# Reading a Nanobody Interface, One Substitution at a Time

The target is a Peptidase S24/S26A/S26B/S26C domain-containing protein from Sphingomonadaceae.

Target sequence: MAAPFGLGDAERYFAIYIPGEAMEPRFRAGERVILDRIKPASINADVVVQLREDSGRSLWTIGRLSARNRSLIELMQYRDRVTSSIPHNKIKQIFPIIGMVDDDA

Starting nanobody sequence: QVQLVESGGALVQPGGSLRLSCAASGFTVSDYPMRWYRQAPGKEREWVAGMSSGSDVTSYEDSVKGRFTISRDDARNTVYLQMNSLKPEDTAVYYCNVYKGGEYWGQGTQVTVSS

Predicted structure:
Amino acid sequence: MAAPFGLGDAERYFAIYIPGEAMEPRFRAGERVILDRIKPASINADVVVQLREDSGRSLWTIGRLSARNRSLIELMQYRDRVTSSIPHNKIKQIFPIIGMVDDDA
Amino acid sequence: QVQLVESGGALVQPGGSLRLSCAASGFTVSDYPMRWYRQAPGKEREWVAGMSSGSDVTSYEDSVKGRFTISRDDARNTVYLQMNSLKPEDTAVYYCNVYKGGEYWGQGTQVTVSS
């Protein structure tokens, strides 16, 4: 998935399509968001979390980073305000969402 | 186990240069985004510079852009922060950081820029 900012920007930024409705109304299904591979995520930022591989699969989840402690993070998903916990040992990377791709396609 | 050890902080005059080192153990630095932060007295710790995993893409806080350069030596498992054109405002304790099953920080290294 290519970033909208050019090749050097593509190495730092990348875009994903929002899967499903769990983050509505903040992010609608099918919208594209831009992720930053370098800047750290802050508490209350919207984030995408890359989970550690499970037998050759890469799994991803999304939410607002509502809490973080020594053992885990908590993600809140907006539509139903569901909060889930993810232990740090299940996490490969946390990517802050820094913007949306403008709808010019 | 993850360990980060910063070194290279010193007292320098404005306009001077320093190179900070962050020696890492317990993981391979090229596998994770590596970051430098700093904390001035009475202020919150702030992100300064970062380097992506697996590539040489870097990013900097606006106030240091063009003056500081983050780099990595994979053979030595070490991350560097080259700081040029130092200003009194750069005075802080500088920390190396990685997220790997949690946040890890070094002990920090003091940089003081004063005439």
């Amino acid at each position: 998935m290519a970033a909208p900012f050019g090749l050097g920007d593509a190495e730092r930024y990348f875009a994903i399509y929002i899967p499903g409705e769990a983050m509505e109304p903040r992010f609608r299904a099918g919208e594209r968001v831009i992720l930053d591979r370098i800047k750290p995520a802050s508490i209350n930022a919207d984030v995408v979390v890359q989970l550690r591989e499970d037998s050759g699969r890469s799994l991803w989840t999304i939410g607002r980073l509502s809490a973080r402690n020594r053992s885990l993070i908590e993600l809140m998903q907006y539509r139903d305000r569901v909060t889930s916990s993810i232990p740090h040992n299940k996490i490969k990377q946390i990517f802050p969402i820094i913007g949306m791709v403008d709808d010019d396609a | 186990q993850v360990q980060l050890v910063e070194s290279g902080g010193a007292l320098v005059q404005p306009g001077g240069s320093l190179r900070l080192s962050c020696a890492a153990s317990g993981f391979t630095v090229s596998d994770y985004p590596m970051r430098w932060y700093r904390q001035a007295p009475g202020k919150e710790r702030e992100w300064v510079a970062g380097m992506s995993s697996g590539s040489d893409v870097t990013s900097y806080e606006d106030s240091v852009k063009g003056r500081f350069t983050i780099s990595r030596d994979d053979a030595r498992n070490t991350v560097y922060l080259q700081m040029n054109s130092l200003k009194p405002e750069d005075t802080a304790v500088y920390y190396c950081n990685v997220y790997k099953g949690g946040e890890y920080w070094g002990q920090g290294t003091q940089v003081t820029v004063s005439s």

Everything below was computed, the structures and the binding outcomes alike; no binder described here was made or tested in the laboratory.

## M to L at position 51

Position 51 lies in CDR2 of the nanobody (residues are counted sequentially along the chain). The first mutant exchanged M51 for L, one flexible nonpolar side chain for another of similar size. The model did not place the parent sequence reliably on the target, so no contacts could be assigned to M51.

When M51L was modeled, the complex with the target was essentially unaffected, and the parent sequence was kept. L51 had no dependable contacts either. The two side chains are chemically alike, which may be why so little changed.

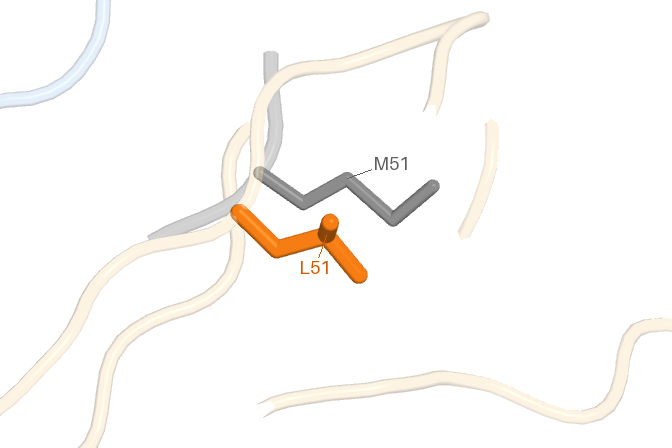
M51L in close-up, with the old side chain in gray and the new one in orange; no target residue (blue) is close enough to be drawn. The close-ups each come from a single predicted structure, whose polar contacts are dashed; the text follows the consensus of the predictions, so the two can differ.

## G to N at position 102

G102 sits in CDR3, the loop that often dominates nanobody recognition. G has no side chain, and N adds a short polar one. With the parent sequence still lacking a trustworthy pose, what G102 touched was unknown.

Carrying N102, the predicted complex appears less stable than that of the parent sequence, so G102 stayed. The mutant had no reliable pose, and the contacts cannot explain the result.

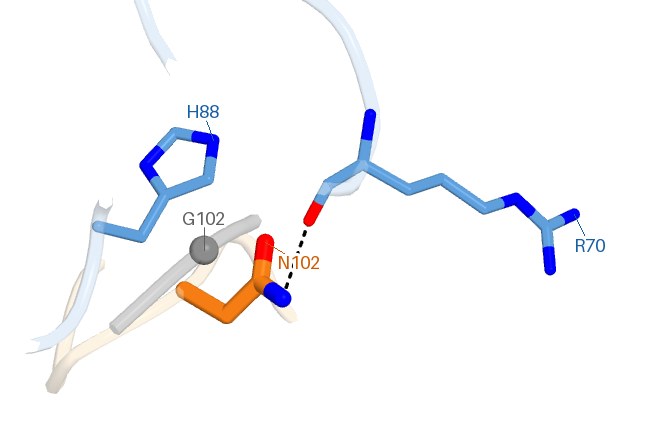
G102N in close-up, with target residues R70 and H88.

## Y to M at position 99

Y99 is also in CDR3. Its side chain combines an aromatic ring with a hydroxyl group; M is flexible and nonpolar, with neither. The contacts of Y99 could not yet be read with confidence.

The Y99M substitution seems to diminish predicted affinity, and it was not carried forward. M99 gained no dependable placement. The loss of the ring, the hydroxyl or both could be responsible, and this mutant alone could not separate them.

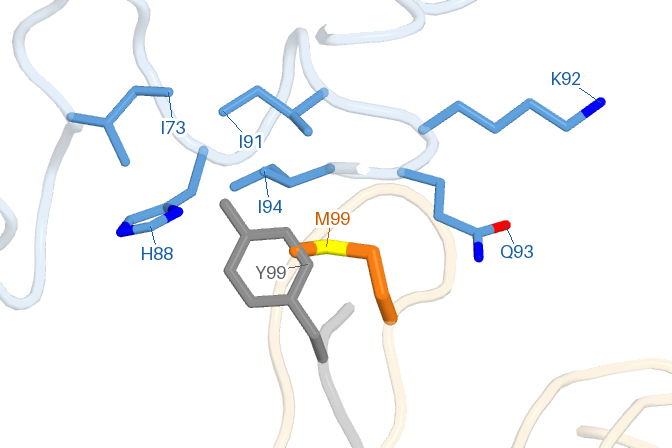
Y99M in close-up, with target residues I73, H88, I91, K92, Q93 and I94.

## R to D at position 35

R35 belongs to CDR1. Changing it to D replaced a long, positively charged side chain with a short, negatively charged one. Its partners on the target were still undefined.

When R35D was modeled, the complex with the target was destabilized, and R35 was retained. No reliable contacts emerged for D35. The reversal of charge is a plausible cause, but the side chain also became much shorter, and the model did not show which mattered.

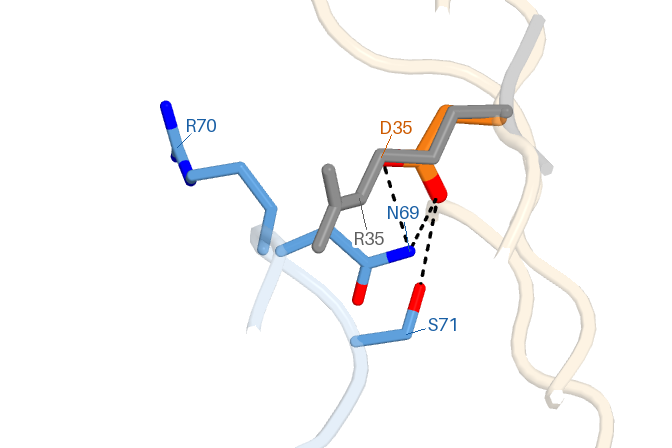
R35D in close-up, with the old binder laid onto the new pose and target residues N69, R70 and S71.

## G to K at position 102

Position 102 was tested again, this time with a long, positively charged side chain in place of G102. As before, the parent sequence offered no dependable contacts there.

Carrying K102, the predicted complex appears less stable than that of the parent sequence, which therefore remained unchanged. K102 had no reliable pose. The target has R68 and R70 in this neighborhood, so repulsion between like charges is a possible reason, though an unconfirmed one.

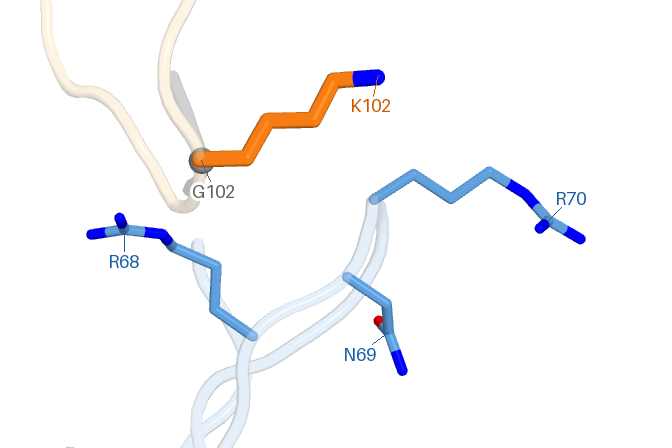
G102K in close-up, with the old binder laid onto the new pose and target residues R68, N69 and R70.

## Y to F at position 99

This substitution was a finer probe of Y99 than M had been. F keeps the aromatic ring and removes only the hydroxyl. The contacts of Y99 itself were still unresolved.

Y99F seems to diminish predicted affinity, and Y99 was kept. F99 was not confidently placed. Since the ring was preserved, the result suggests that the hydroxyl contributed something, although no contact was available to show what.

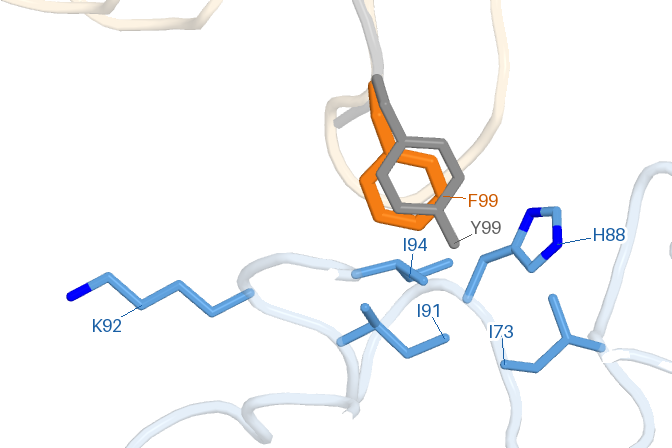
Y99F in close-up, with target residues I73, H88, I91, K92 and I94.

## P to V at position 33

P33 lies in CDR1, close in sequence to R35. P is a rigid residue whose side chain closes back onto the backbone; V has a free, branched, nonpolar side chain. No contact could be assigned to P33.

When P33V was modeled, the complex with the target was strongly stabilized. V33 entered the parent sequence, and the interface could now be read with confidence. V33 packed against I38 of the target, a natural match between two nonpolar side chains. P is nonpolar too, however, so this match alone does not account for so large a change.

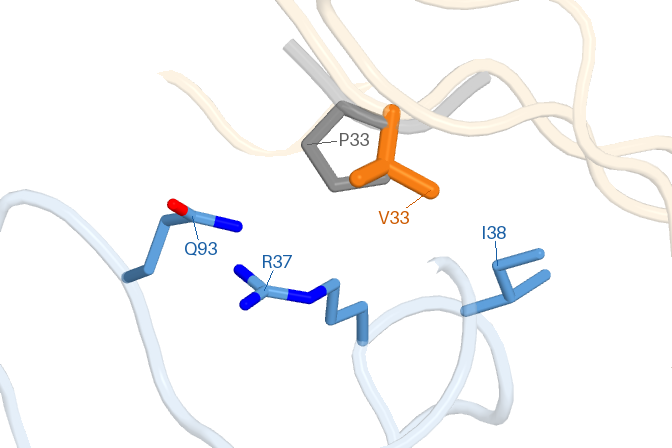
P33V in close-up, with target residues R37, I38 and Q93.

## G to N at position 102, with V33 in place

The earlier G102N substitution was repeated on the new parent sequence. Here G102 of the binder could be seen to make only slight contact with H88 of the target.

Carrying N102, the predicted complex appears about as stable as that of the parent sequence, and G102 was kept. The N102 side chain formed a hydrogen bond to the backbone of R70 and packed against H88. These contacts look favorable, yet they brought no predicted gain, and the model does not reveal what offset them.

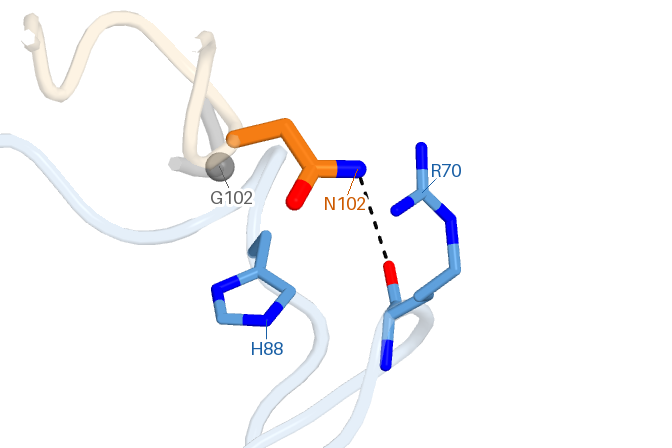
G102N in the V33 background, with target residues R70 and H88.

## E to D at position 103

E103, the next residue along CDR3, came near R68 of the target but made little contact with it. D carries the same negative charge on a side chain one carbon shorter.

E103D seems to enhance predicted affinity, and D103 joined V33 in the parent sequence. D103 formed a salt bridge with R68, and the neighboring Y99 now packed against R68 as well. Both acids could in principle pair with a positive charge, so the likely difference is that the shorter side chain fitted better here.

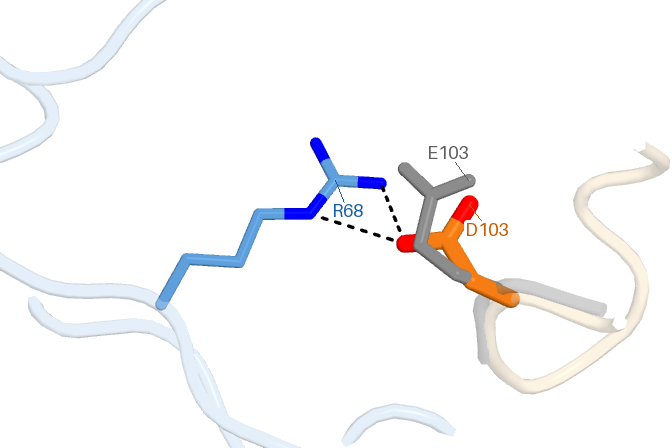
E103D in close-up, with target residue R68.

## G to N at position 102, with V33 and D103 in place

The same substitution was tried once more now that D103 was present. G102 still had only a marginal contact with H88.

When G102N was modeled, the complex with the target was essentially unaffected, and G102 remained. N102 again hydrogen-bonded to the backbone of R70 and packed against H88. This time, though, Y99 lost its packing against R68. A gain at one residue paid for by a loss at another would fit the neutral result.

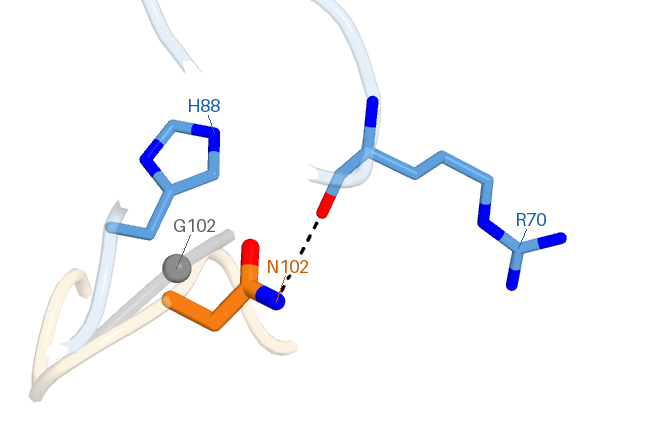
G102N in the V33 and D103 background, with target residues R70 and H88.

## G to Y at position 102

Y is far bulkier than N, and aromatic. It replaced G102, whose only neighbor on the target was H88, lightly touched.

Carrying Y102, the predicted complex appears much less stable than that of the parent sequence, and the mutant was set aside. Despite its size, Y102 made only slight contact with R70 and H88, and Y99 no longer packed against R68. The likely reason is that this spot has little room for a large side chain.

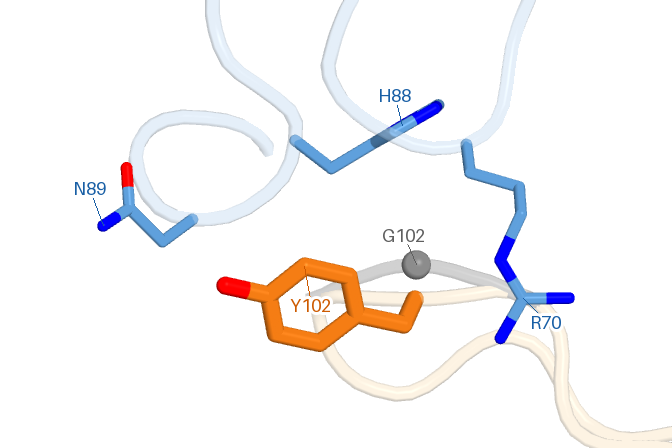
G102Y in close-up, with target residues R70, H88 and N89.

## R to Q at position 35

With a dependable pose, the role of R35 in the binder became visible: its side chain hydrogen-bonded to the backbone of I38 and packed against P40 of the target. Q is shorter and uncharged but still polar.

R35Q seems to leave predicted affinity intact, and R35 was kept. Q35 preserved the hydrogen bond to the I38 backbone and lost the packing against P40. This suggests that the hydrogen bond mattered more than the positive charge or the extra length.

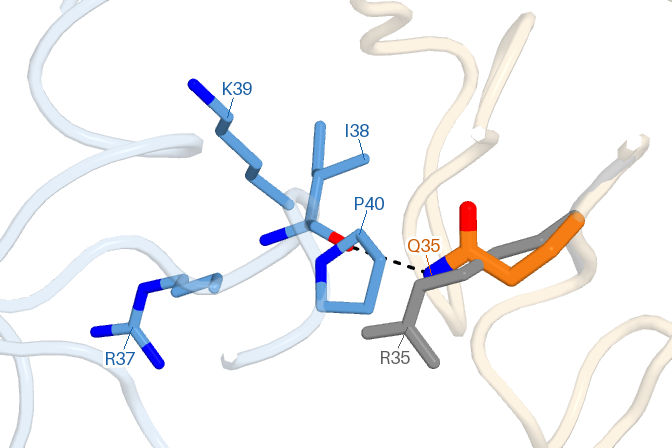
R35Q in close-up, with target residues R37, I38, K39 and P40.

## Y to L at position 99

Y99 could now be seen packing against R68, H88, I91 and I94 of the target and hydrogen-bonding to H88. L is nonpolar, with neither ring nor hydroxyl.

When Y99L was modeled, the complex with the target was strongly destabilized, and Y99 stayed. The mutant lost its reliable pose altogether. L cannot replace the hydrogen bond or the aromatic surface, and the earlier results with M and F fit the same reading.

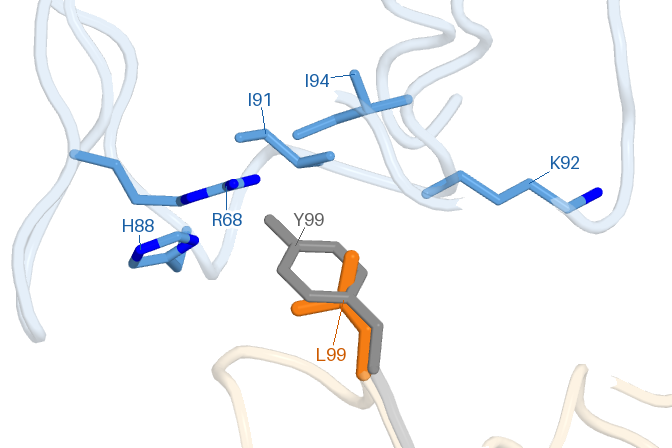
Y99L in close-up, with target residues R68, H88, I91, K92 and I94.

## S to D at position 59

S59, in CDR2 of the binder, hydrogen-bonded to R12 and packed against R12 and I38 of the target. D is somewhat larger and negatively charged, so a pairing with R12 might have been expected.

Carrying D59, the predicted complex appears about as stable as that of the parent sequence, and S59 was retained. D59 kept its packing against I38 but lost its contacts with R12 and lay close to D36, a target residue of like charge. V33 also lost its packing against I38. Repulsion from D36 may have cancelled any benefit of the new charge.

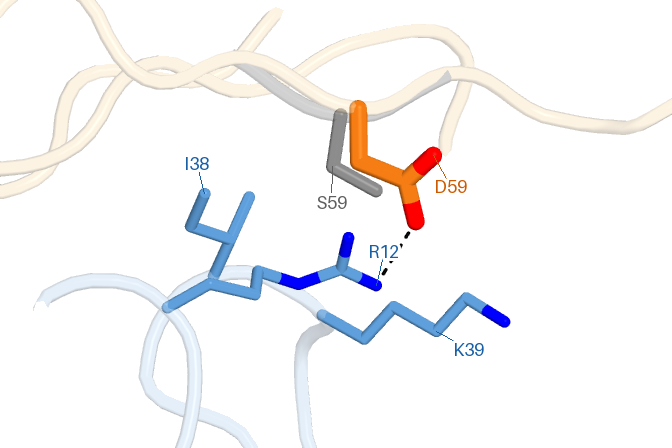
S59D in close-up, with target residues R12, I38 and K39.

## G to K at position 101

G101, in CDR3, lightly touched R52, H88, N89 and I91 of the target. K gave this position a long, positively charged side chain.

G101K seems to leave predicted affinity intact, and G101 was kept. K101 packed against R52 and N89, making more contact than G101 had. Because K and R are both positively charged, their proximity may have offset the added packing.

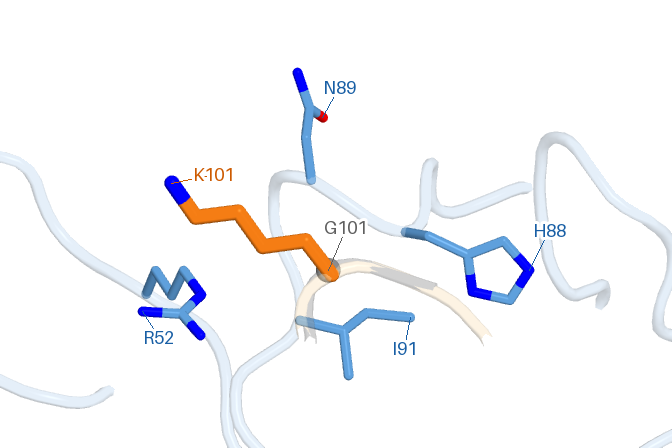
G101K in close-up, with target residues R52, H88, N89 and I91.

## S to A at position 59

The final mutant returned to S59, with its hydrogen bond to R12 and its packing against R12 and I38. A is close to S in size but has no hydroxyl.

When S59A was modeled, the complex with the target was stabilized, and A59 was accepted. The hydrogen bond was gone, while the packing against R12 and I38 remained. A small nonpolar side chain probably suits the surface beside I38 better than a polar one, enough to outweigh the lost bond.

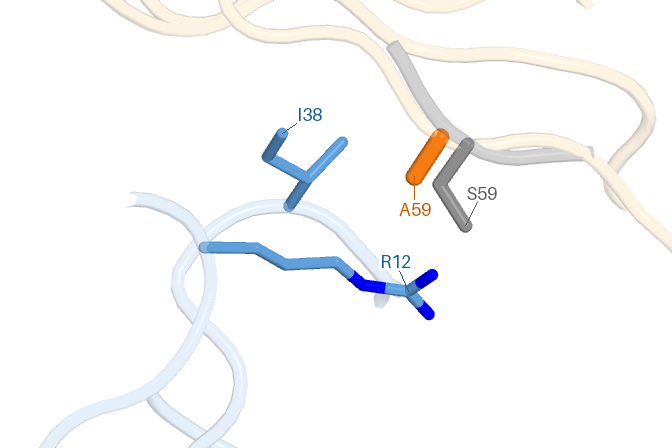
S59A in close-up, with target residues R12 and I38.

The best design overall therefore carried P33V, E103D and S59A, and its predicted binding was far better than that of the starting nanobody.

Final nanobody sequence: QVQLVESGGALVQPGGSLRLSCAASGFTVSDYVMRWYRQAPGKEREWVAGMSSGSDVTAYEDSVKGRFTISRDDARNTVYLQMNSLKPEDTAVYYCNVYKGGDYWGQGTQVTVSS

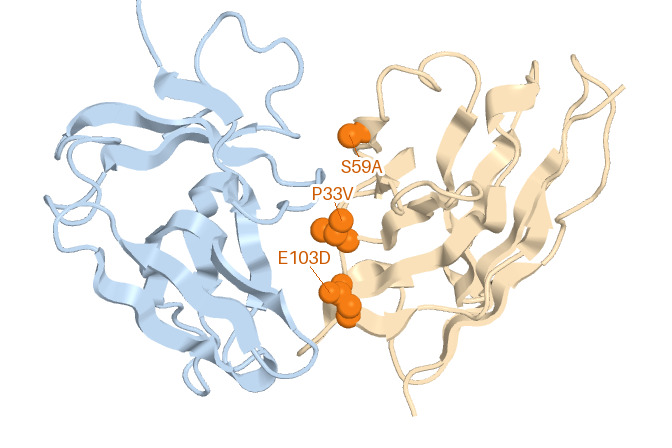
The whole final complex, with the target in pale blue, the binder in pale orange, and the side chains that differ from the start shown as orange spheres.

## What this target wants from a binder

The predictions favor a nonpolar patch on the binder around I38 of the target. V33, S52, V57 and A59 all packed there, and V57 also reached E11 and R12. Position 33 favored V over P, and position 59 favored small, nonpolar A over S; D at 59 brought no gain.

Beside this patch, Y37 and W47 of the nanobody framework packed against P40, with W47 also touching K39. Neither was varied, so their importance is inferred from contacts alone. Position 35 needs a polar side chain able to hydrogen-bond to the I38 backbone: R and Q served about equally well. D is best avoided there, although it was tested only before the pose was reliable.

In CDR3, Y99 is the residue to protect. M, F and L were all predicted to be worse, which favors a side chain with both a ring and a hydroxyl. At position 103, the short acid D is favored for its salt bridge with R68. Position 102 is best left as G: N never improved on it, K was worse in the starting background, and bulky Y was much worse. Position 101 tolerated K without benefiting from it. The broader lesson is that a new contact is not automatically a gain, since it may cost a better one nearby.